The target offers a mostly greasy surface with charges at its rim: the face of one helix, a stretch of a second, and the edge of a strand beside them. The protein is a bacterial plasmid stabilization protein, and the binder is a nanobody, a single antibody domain that reaches its target through three loops, CDR1 to CDR3. All structures and binding outcomes described here are calculated, and none has been measured. Residues are numbered sequentially along each chain.

Target sequence: MGKYKIEFSKPAVKDYMKLPKDYKVLVDLALLKLSEGLPVDIKPLRGEKDIYRLRVGRYRILFLIIEDTLVITKIGPRGDVYK

Starting nanobody, the first baseline: DVQLVESGGGLVQAGGSLRVSCAASGRTFDIYIMGWFRQAPGKEREFVAAIFWSSGVTYYADSVKGRFTISRDSAKNTVYLQMNSLKPEDTAVYYCAARSLGSAFVLSGGKSYNYWGQGTQVTVSS

Folding the sequences together gives this model.
Amino acid sequence: MGKYKIEFSKPAVKDYMKLPKDYKVLVDLALLKLSEGLPVDIKPLRGEKDIYRLRVGRYRILFLIIEDTLVITKIGPRGDVYK
Amino acid sequence: DVQLVESGGGLVQAGGSLRVSCAASGRTFDIYIMGWFRQAPGKEREFVAAIFWSSGVTYYADSVKGRFTISRDSAKNTVYLQMNSLKPEDTAVYYCAARSLGSAFVLSGGKSYNYWGQGTQVTVSS
């Protein structure tokens, strides 16, 4: 897997800032792996083109891939993030 | 703006240890990642280590894993690089770098960092 540039949308910045510290650790580890091309379990979001998700415990990171950039669009609990 | 000031560089014999520090000042409240890069004469600047400020998650270049440790003191807005088992190949100017949250980044990519220190020389003699 190639290296990606990681970008946060403005809503995703707000989502990140609200995370409990232990979930910030898990999210940062996942983003580290994505940024450095390390193995990460990502999946396409069912029913959506070009939207992907990464699971972090009870949270999901949603993102788009545009060329070499991963744009984080939303971070939230499973029940909230898919709305 | 954020200002970064490195200190602690010097001359050390191979196999020895050295600790460099980087103090951040100014608008430090939105720092997301801090890191260390190094540049030897005639070479491109290369990534050494990074730390996510809030979480404490760390990442290292393969060439320094197991020998170097990055850490931070949030109260002092300071990041440290403890360098053990030093080799002549570690000789370089060591730069502290930082970036805020929001814009595109690659953790090991120098262009992703908004703020840079002036550097501190580390020389490892054989």
């Amino acid at each position: 897997m190639g290296k990606y540039k990681i970008e946060f949308s403005k809503p995703a910045v707000k989502d990140y800032m609200k995370l409990p510290k232990d979930y910030k650790v898990l999210v940062d580890l996942a983003l580290l792996k994505l940024s450095e091309g390390l193995p990460v379990d990502i999946k396409p979001l069912r029913g959506e083109k070009d939207i992907y998700r990464l699971r972090v415990g009870r949270y999901r990171i949603l993102f788009l891939i545009i060329e070499d950039t991963l744009v984080i669009t939303k971070i939230g609990p499973r029940g909230d993030v898919y709305k | 703006d954020v200002q970064l000031v490195e200190s602690g560089g010097g001359l050390v014999q191979a196999g020895g240890s050295l600790r460099v520090s980087c103090a951040a000042s100014g608008r430090t409240f939105d720092i997301y990642i801090m890191g260390w890069f190094r540049q030897a004469p005639g070479k491109e600047r290369e990534f050494v280590a990074a730390i996510f400020w809030s979480s404490g998650v760390t990442y290292y270049a393969d060439s320094v894993k197991g020998r170097f440790t990055i850490s931070r003191d949030s109260a002092k807005n300071t990041v440290y690089l403890q360098m053990n088992s030093l080799k002549p190949e570690d000789t370089a100017v060591y730069y502290c770098a930082a970036r805020s949250l929001g814009s595109a980044f690659v953790l090991s990519g120098g262009k992703s960092y908004n703020y840079w220190g002036q550097g501190t020389q580390v020389t490892v003699s054989s």

On the target, V13, Y16 and M17 lie on the first helix, K24 to E36 on the second, and K5 to F8 on the strand. In the starting model, the nanobody's Y32 (CDR1) sits against F8 and Y16 and hydrogen-bonds to D28. In CDR2, F52, S55, V57 and Y59 line up along the second helix. In CDR3, L101 reaches F8, V13 and M17, F105 pairs backbone to backbone with I6, and L107 and S108 hold the helix end at S35 and E36.

## Y59H/L101K

Y59, in CDR2, rests on the target's L32 and E36. L101, in CDR3, sits among F8, V13 and M17. The mutant puts histidine at 59 and lysine at 101. Is its predicted binding stronger or weaker than the baseline's?

Weaker, by prediction. H59 keeps L32 but loses E36, and K101 keeps only V13. A likely reason is that lysine's charge suits a greasy pocket poorly, though the two substitutions are not separated here.

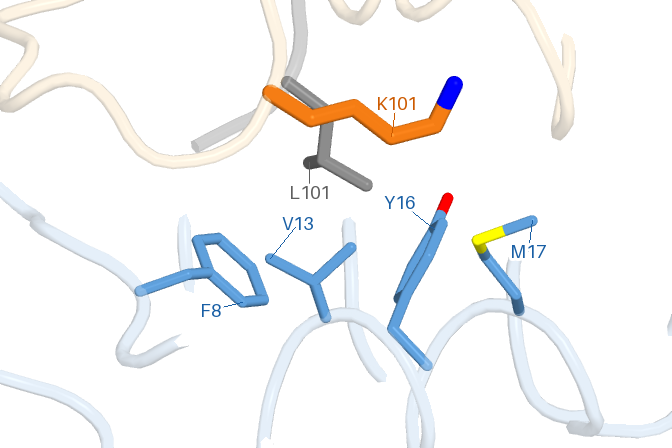
L101K near target residues F8, V13, Y16 and M17, with the old side chain gray, the new one orange and the target's residues blue. In every panel, a dashed line is a polar contact in that particular model; a bond that most other predictions lack is treated as absent in the text.

## L101R

The baseline still has L101 against F8, V13 and M17, and here arginine replaces it alone. True or false: L101R is predicted to boost the nanobody's affinity for the target.

False; predicted affinity drops by a large margin. The model finds no dependable placement for this mutant, so there are no new contacts to read. The inference is simple: a large, charged side chain is badly matched to a greasy site, and here no second substitution shares the blame.

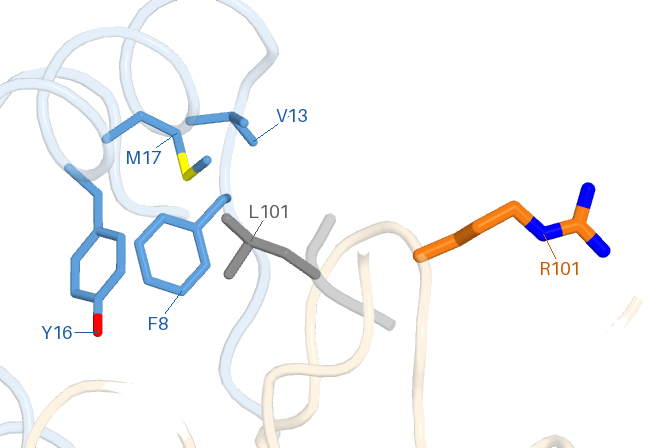
L101R laid onto the earlier design's pose, near target residues F8, V13, Y16 and M17.

## F52L/G102S/L107S

F52 (CDR2) lies on D28 and L32. G102 (CDR3) only grazes E7, F8 and V13. L107 (CDR3) rests on L32, while its backbone hydrogen-bonds to S35. Is the nanobody predicted to be a worse binder than the baseline once it carries F52L/G102S/L107S?

Yes, far worse by prediction, with no trustworthy pose to inspect. Two of the three substitutions shrink or remove greasy surface facing L32, which may be the cost, but the trial cannot say which one matters.

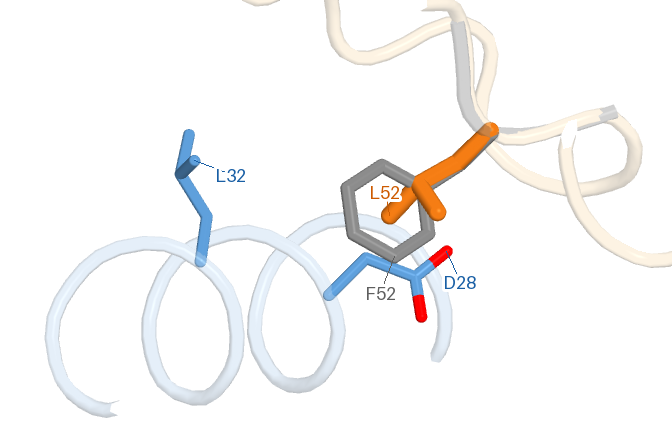
F52L laid onto the earlier design's pose, near target residues D28 and L32.

## V106T

V106, in CDR3, lies against the target's K5. Threonine is close to valine in size but carries a hydroxyl. Is binding predicted to be preserved in the V106T mutant?

Preserved and improved, by prediction, so V106T joins the baseline. T106 still lies against K5, while L101 loses its contact with M17. The contacts do not explain the gain; perhaps a more polar side chain is better suited to a lysine neighbor.

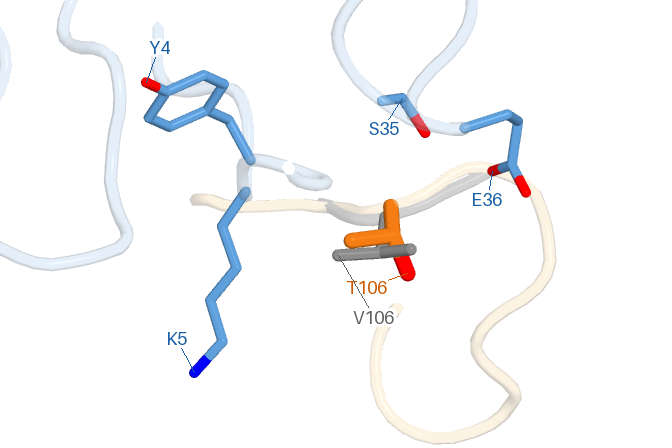
V106T near target residues Y4, K5, S35 and E36.

## S55N/L101M

S55 (CDR2) touches K24, V25 and D28 and hydrogen-bonds to D28. L101 now sits against F8, V13 and Y16. The mutant carries asparagine at 55 and methionine at 101. Is its predicted binding stronger or weaker?

Much weaker, by prediction, and the model gives no reliable pose. Methionine is still greasy, so polarity is no complaint at 101; the larger asparagine may crowd the S55 site. That is only a guess, since the pair was tried together.

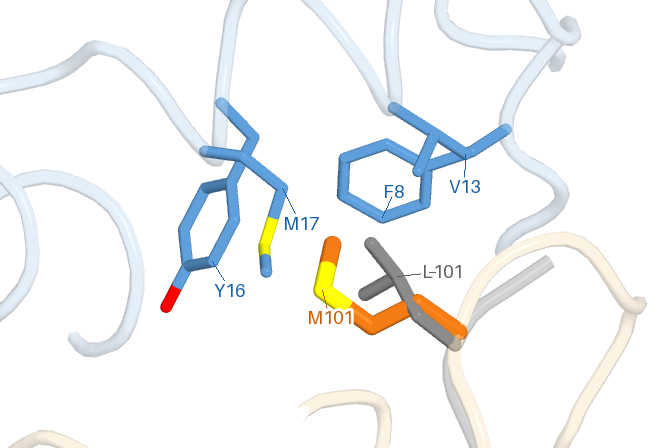
L101M near target residues F8, V13, Y16 and M17.

## G102S/F105L

Both residues belong to CDR3 and run along the target's strand. G102 pairs backbone to backbone with F8; F105 does the same with I6 and also covers I6 with its ring. True or false: G102S/F105L is predicted to raise affinity.

False; predicted affinity falls a long way. S102 has no steady contact with the target, and L105 keeps the backbone pairing with I6 but not the side-chain contact. The lost contacts fit the result, though not how to divide it between the substitutions.

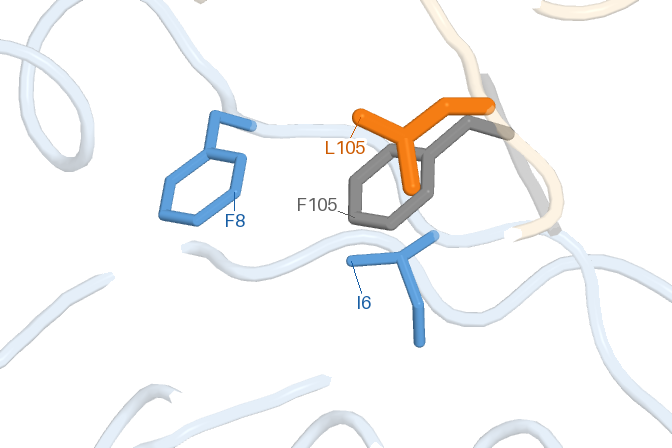
F105L near target residues I6 and F8.

## Y32F/S55G/G102Y

Y32 touches F8 and Y16 and hydrogen-bonds to D28. S55 touches K24, V25 and D28, also with a hydrogen bond to D28. G102 pairs with F8 through its backbone. Is the nanobody predicted to bind worse than the baseline after Y32F/S55G/G102Y?

Yes, much worse by prediction. F32 keeps F8 and Y16 but loses the bond to D28. G55 reaches D28 only through its backbone, and Y102 meets V13 in place of the F8 pairing. F52 gains L31. Weaker polar contact with D28 is a plausible cause, but no single substitution can be charged with it.

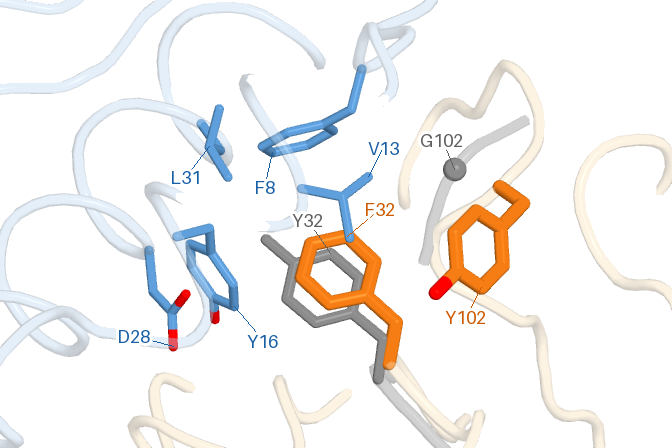
Y32F and G102Y near target residues F8, V13, Y16, D28 and L31.

## S55V/F105L

S55 again holds D28 by a hydrogen bond and touches K24 and V25, while F105 covers I6 and pairs with its backbone. The mutant makes both sites aliphatic. Is binding predicted to be preserved in S55V/F105L?

No, it is sharply reduced in the prediction, and the pose is too uncertain to read. Valine's side chain cannot hydrogen-bond to D28, which probably hurts, but F105L changes at the same time.

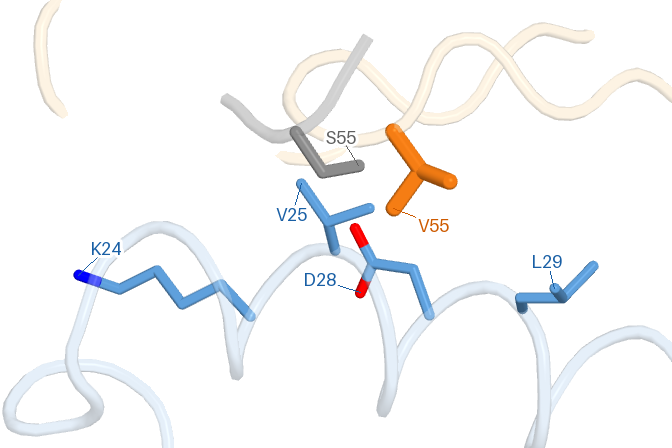
S55V near target residues K24, V25, D28 and L29.

## A104G

A104, in CDR3, makes only light contact with K5, I6 and E7. Glycine removes its single methyl group. Is the mutant's predicted binding stronger or weaker than the baseline's?

Weaker, by prediction, though the drop is not among the large ones. G104 makes the same light contacts with K5, I6 and E7, so the contacts do not explain the loss.

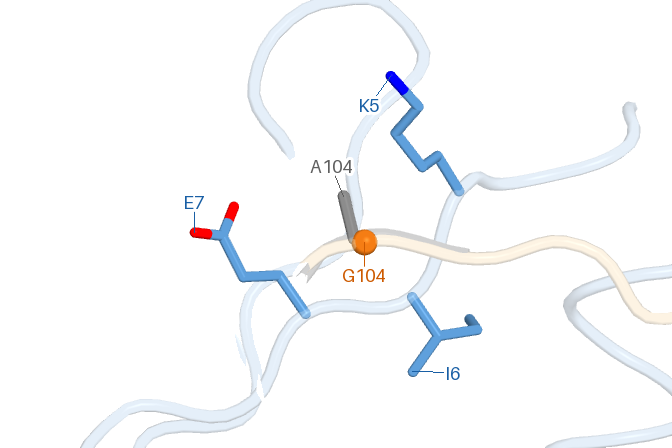
A104G near target residues K5, I6 and E7.

## F52T/L101I/F105I

Three greasy residues change together. F52 lies on D28 and L32, L101 on F8, V13 and Y16, and F105 on I6, with its backbone pairing. True or false: F52T/L101I/F105I is predicted to boost affinity.

False; predicted affinity falls heavily, and no firm pose emerges. Two aromatic rings disappear, which may well be the main loss, but the trial leaves the three substitutions tangled.

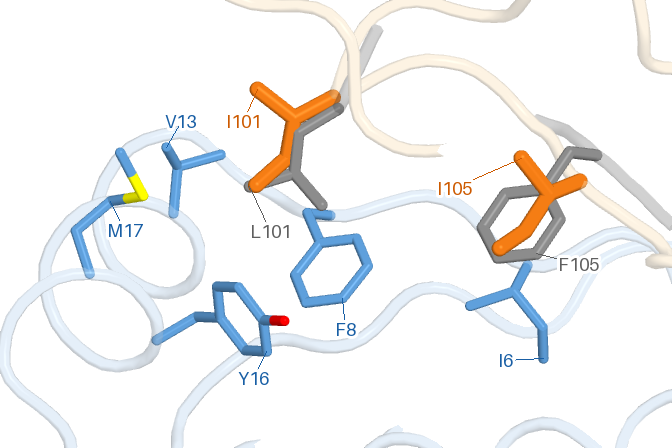
L101I and F105I near target residues I6, F8, V13, Y16 and M17.

## F105L

Here F105 changes alone. In the baseline it covers the target's I6 and pairs with it backbone to backbone; leucine is greasy too, but has no ring. Is the nanobody predicted to be a worse binder than the baseline after F105L?

Yes, far worse by prediction. Yet L105 keeps both contacts with I6, and S54 gains K24 while L101 gains M17. The contact list therefore misses the problem. The likeliest inference is that the aromatic ring itself matters at 105.

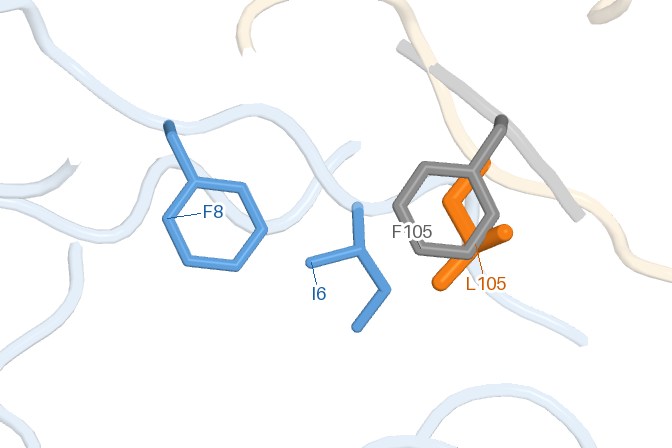
F105L near target residues I6 and F8.

## Y32R/A104V

Y32 touches F8 and Y16 and hydrogen-bonds to D28. A104 lightly touches K5, I6 and E7. The mutant has arginine at 32 and valine at 104. Is binding predicted to be preserved?

No, it is greatly reduced in the prediction, with no usable pose. Replacing an aromatic ring beside F8 and Y16 with a charged chain is a probable cost, though A104V may contribute.

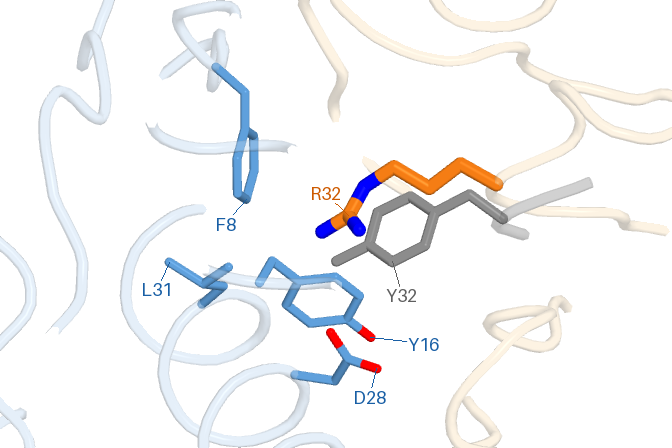
Y32R near target residues F8, Y16, D28 and L31.

## F52W

F52 lies on D28 and L32 of the second helix. Tryptophan is aromatic as well, only larger. Is the F52W mutant's predicted binding stronger or weaker?

Much weaker, by prediction, even though W52 still touches both D28 and L32. The contacts give no reason. Size is the plainest difference, so the site may simply have no room for the extra bulk.

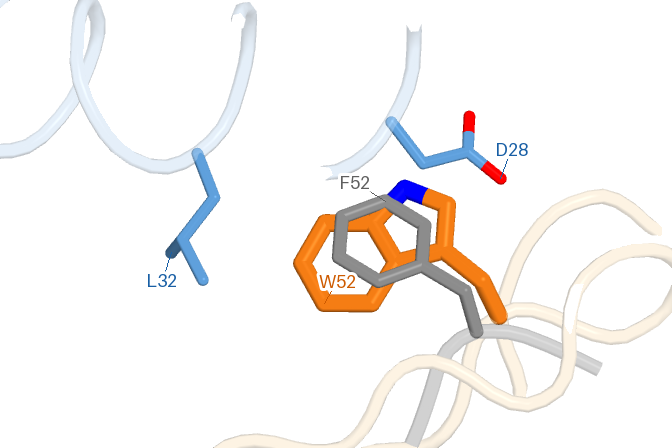
F52W near target residues D28 and L32.

## I31T/G102L/A104G

I31, in CDR1, has no steady contact. G102 pairs with F8 through its backbone, and A104 brushes K5, I6 and E7. The mutant changes all three. True or false: I31T/G102L/A104G is predicted to boost affinity.

True, predicted affinity goes up, and all three substitutions enter the baseline. T31 now touches M17, and L102 lies against F8, V13 and Y16, while G104 brushes the same residues as before. There are losses too: Y32 gives up Y16 and its bond to D28, and L101 gives up V13. The new greasy contact from L102 is the likely gain, since A104G alone was predicted to hurt, but the three are not isolated.

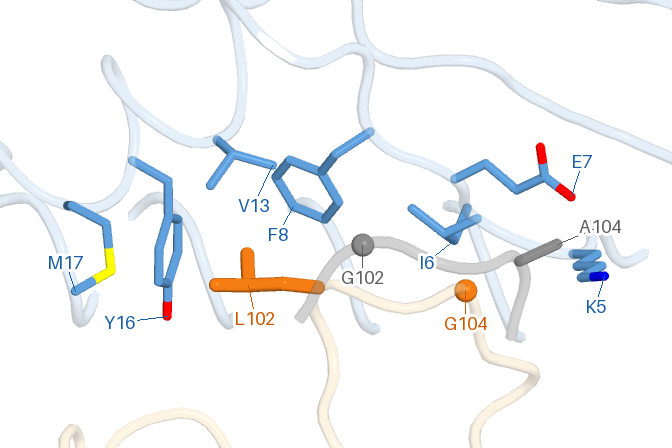
G102L and A104G near target residues K5, I6, E7, F8, V13, Y16 and M17.

## Y59W/G104Y

Y59 lies on L32 and E36, and G104 only grazes K5, I6 and E7. The mutant places a large aromatic residue at each site. Is the nanobody predicted to bind worse than the baseline?

Yes, far worse by prediction. W59 keeps L32 but not E36, and Y104 touches E7. Meanwhile F52 loses L32, and both L101 and L102 lose F8. The added bulk may be displacing good neighbors, though which substitution does so is unclear.

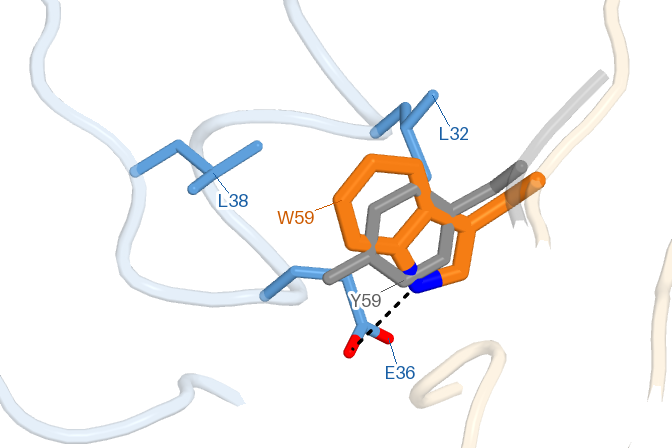
Y59W near target residues L32, E36 and L38.

## S55Q/L102R/F105G

S55 touches V25 and D28 and hydrogen-bonds to D28. L102 lies on F8, V13 and Y16. F105 covers I6 and pairs with its backbone. Is binding predicted to be preserved in S55Q/L102R/F105G?

No, it is strongly reduced in the prediction, despite many new contacts. R102 touches F8, S9, K10 and V13, and its side chain hydrogen-bonds to F8's backbone. Q55 moves to K21, K24 and V25, losing D28. G105 keeps only its backbone pairing. S108 loses its bonds to E36, and L107 its contact there. More contacts evidently do not guarantee better predicted binding; bringing arginine near K10, a like charge, may be part of the cost.

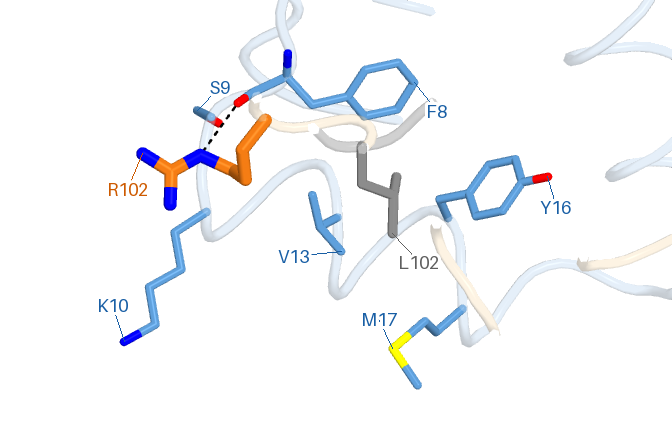
L102R near target residues F8, S9, K10, V13, Y16 and M17.

## S55F/L107I

S55 keeps its contacts with V25 and D28, including the hydrogen bond. L107 rests on L32 and E36, and its backbone bonds to S35. The mutant has phenylalanine at 55 and isoleucine at 107. Is its predicted binding stronger or weaker?

Much weaker, by prediction, without a dependable pose. Phenylalanine is far bulkier than serine and its side chain cannot hydrogen-bond to D28, so S55F is a reasonable suspect, but L107I is not cleared.

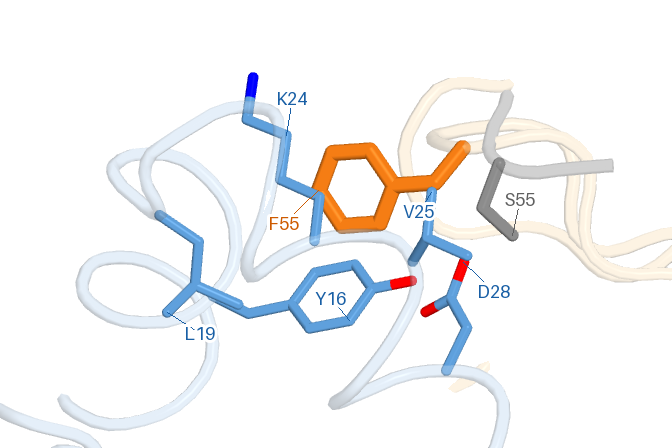
S55F near target residues Y16, L19, K24, V25 and D28.

## S54G/S100N

S54, in CDR2, barely reaches K24, and S100, in CDR3, has no steady contact. True or false: S54G/S100N is predicted to raise affinity.

True, predicted affinity goes up, and both substitutions are carried forward. Neither G54 nor N100 holds a steady contact itself. Around them, S55 gains K24 and L102 gains M17, while T106 loses K5. The benefit may come through these neighbors, but the credit cannot be divided.

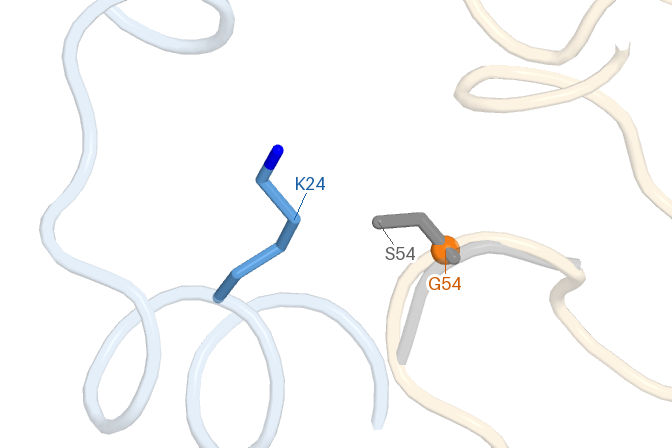
S54G near target residue K24.

## T31I

T31, in CDR1, lightly touches Y16 and M17. Isoleucine restores the starting residue at this position, now in a changed setting. Is the nanobody predicted to be a worse binder than the baseline after T31I?

No, it is predicted to bind about the same, and the baseline stays as it was. I31 sits against M17. Position 31 seems to lie where either side chain is tolerated.

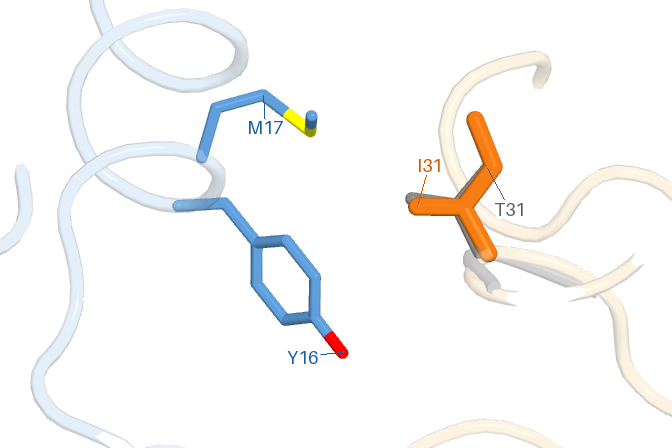
T31I near target residues Y16 and M17.

## The final design

The overall best is the baseline that entered the last comparison. It carries I31T, S54G, S100N, G102L, A104G and V106T, and is predicted to bind far better than the start.

Final nanobody: DVQLVESGGGLVQAGGSLRVSCAASGRTFDTYIMGWFRQAPGKEREFVAAIFWGSGVTYYADSVKGRFTISRDSAKNTVYLQMNSLKPEDTAVYYCAARNLLSGFTLSGGKSYNYWGQGTQVTVSS

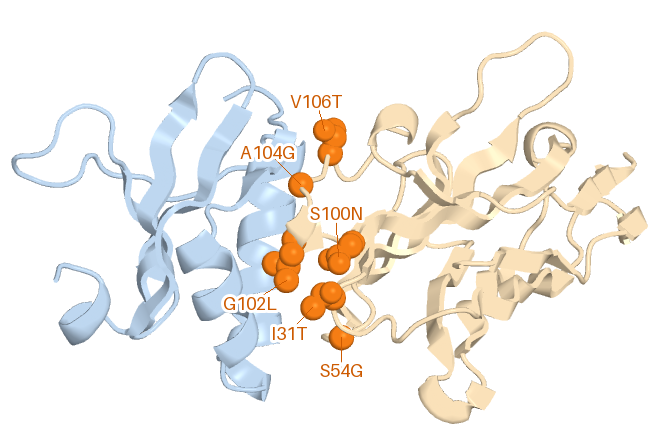
The whole final complex, target pale blue and nanobody pale orange, with the side chains that differ from the start as orange spheres.

## What this target wants from a binder

The predictions favor a greasy CDR3 tip against the target's F8, V13, Y16 and M17. Leucine serves at 101, where arginine alone is predicted to be very costly. Leucine at 102 arrived with an improvement, though in company.

Beside it, position 105 wants phenylalanine over I6: leucine alone loses heavily, even with its contacts intact. Position 52 wants phenylalanine too, facing D28 and L32, since the larger tryptophan alone also loses heavily.

At 55, the predictions favor a small serine that can hydrogen-bond to D28. Every replacement tried there fared far worse, but always alongside other substitutions. Y59 and L107, near L32 and E36, are likewise best kept on present evidence, with the same doubt. V57 and S108 hold contacts in the final model but were never changed.

The edges are more forgiving. Threonine at 106 helps by itself, and 31 accepts threonine or isoleucine. Glycine at 104 depends on its setting or its companions: it is predicted to hurt alone, yet it is part of the final design.

What to avoid, then, is charge in the greasy pocket, loss of the ring at 105, and extra bulk at 52. A contact that survives a substitution is no promise that predicted affinity survives with it.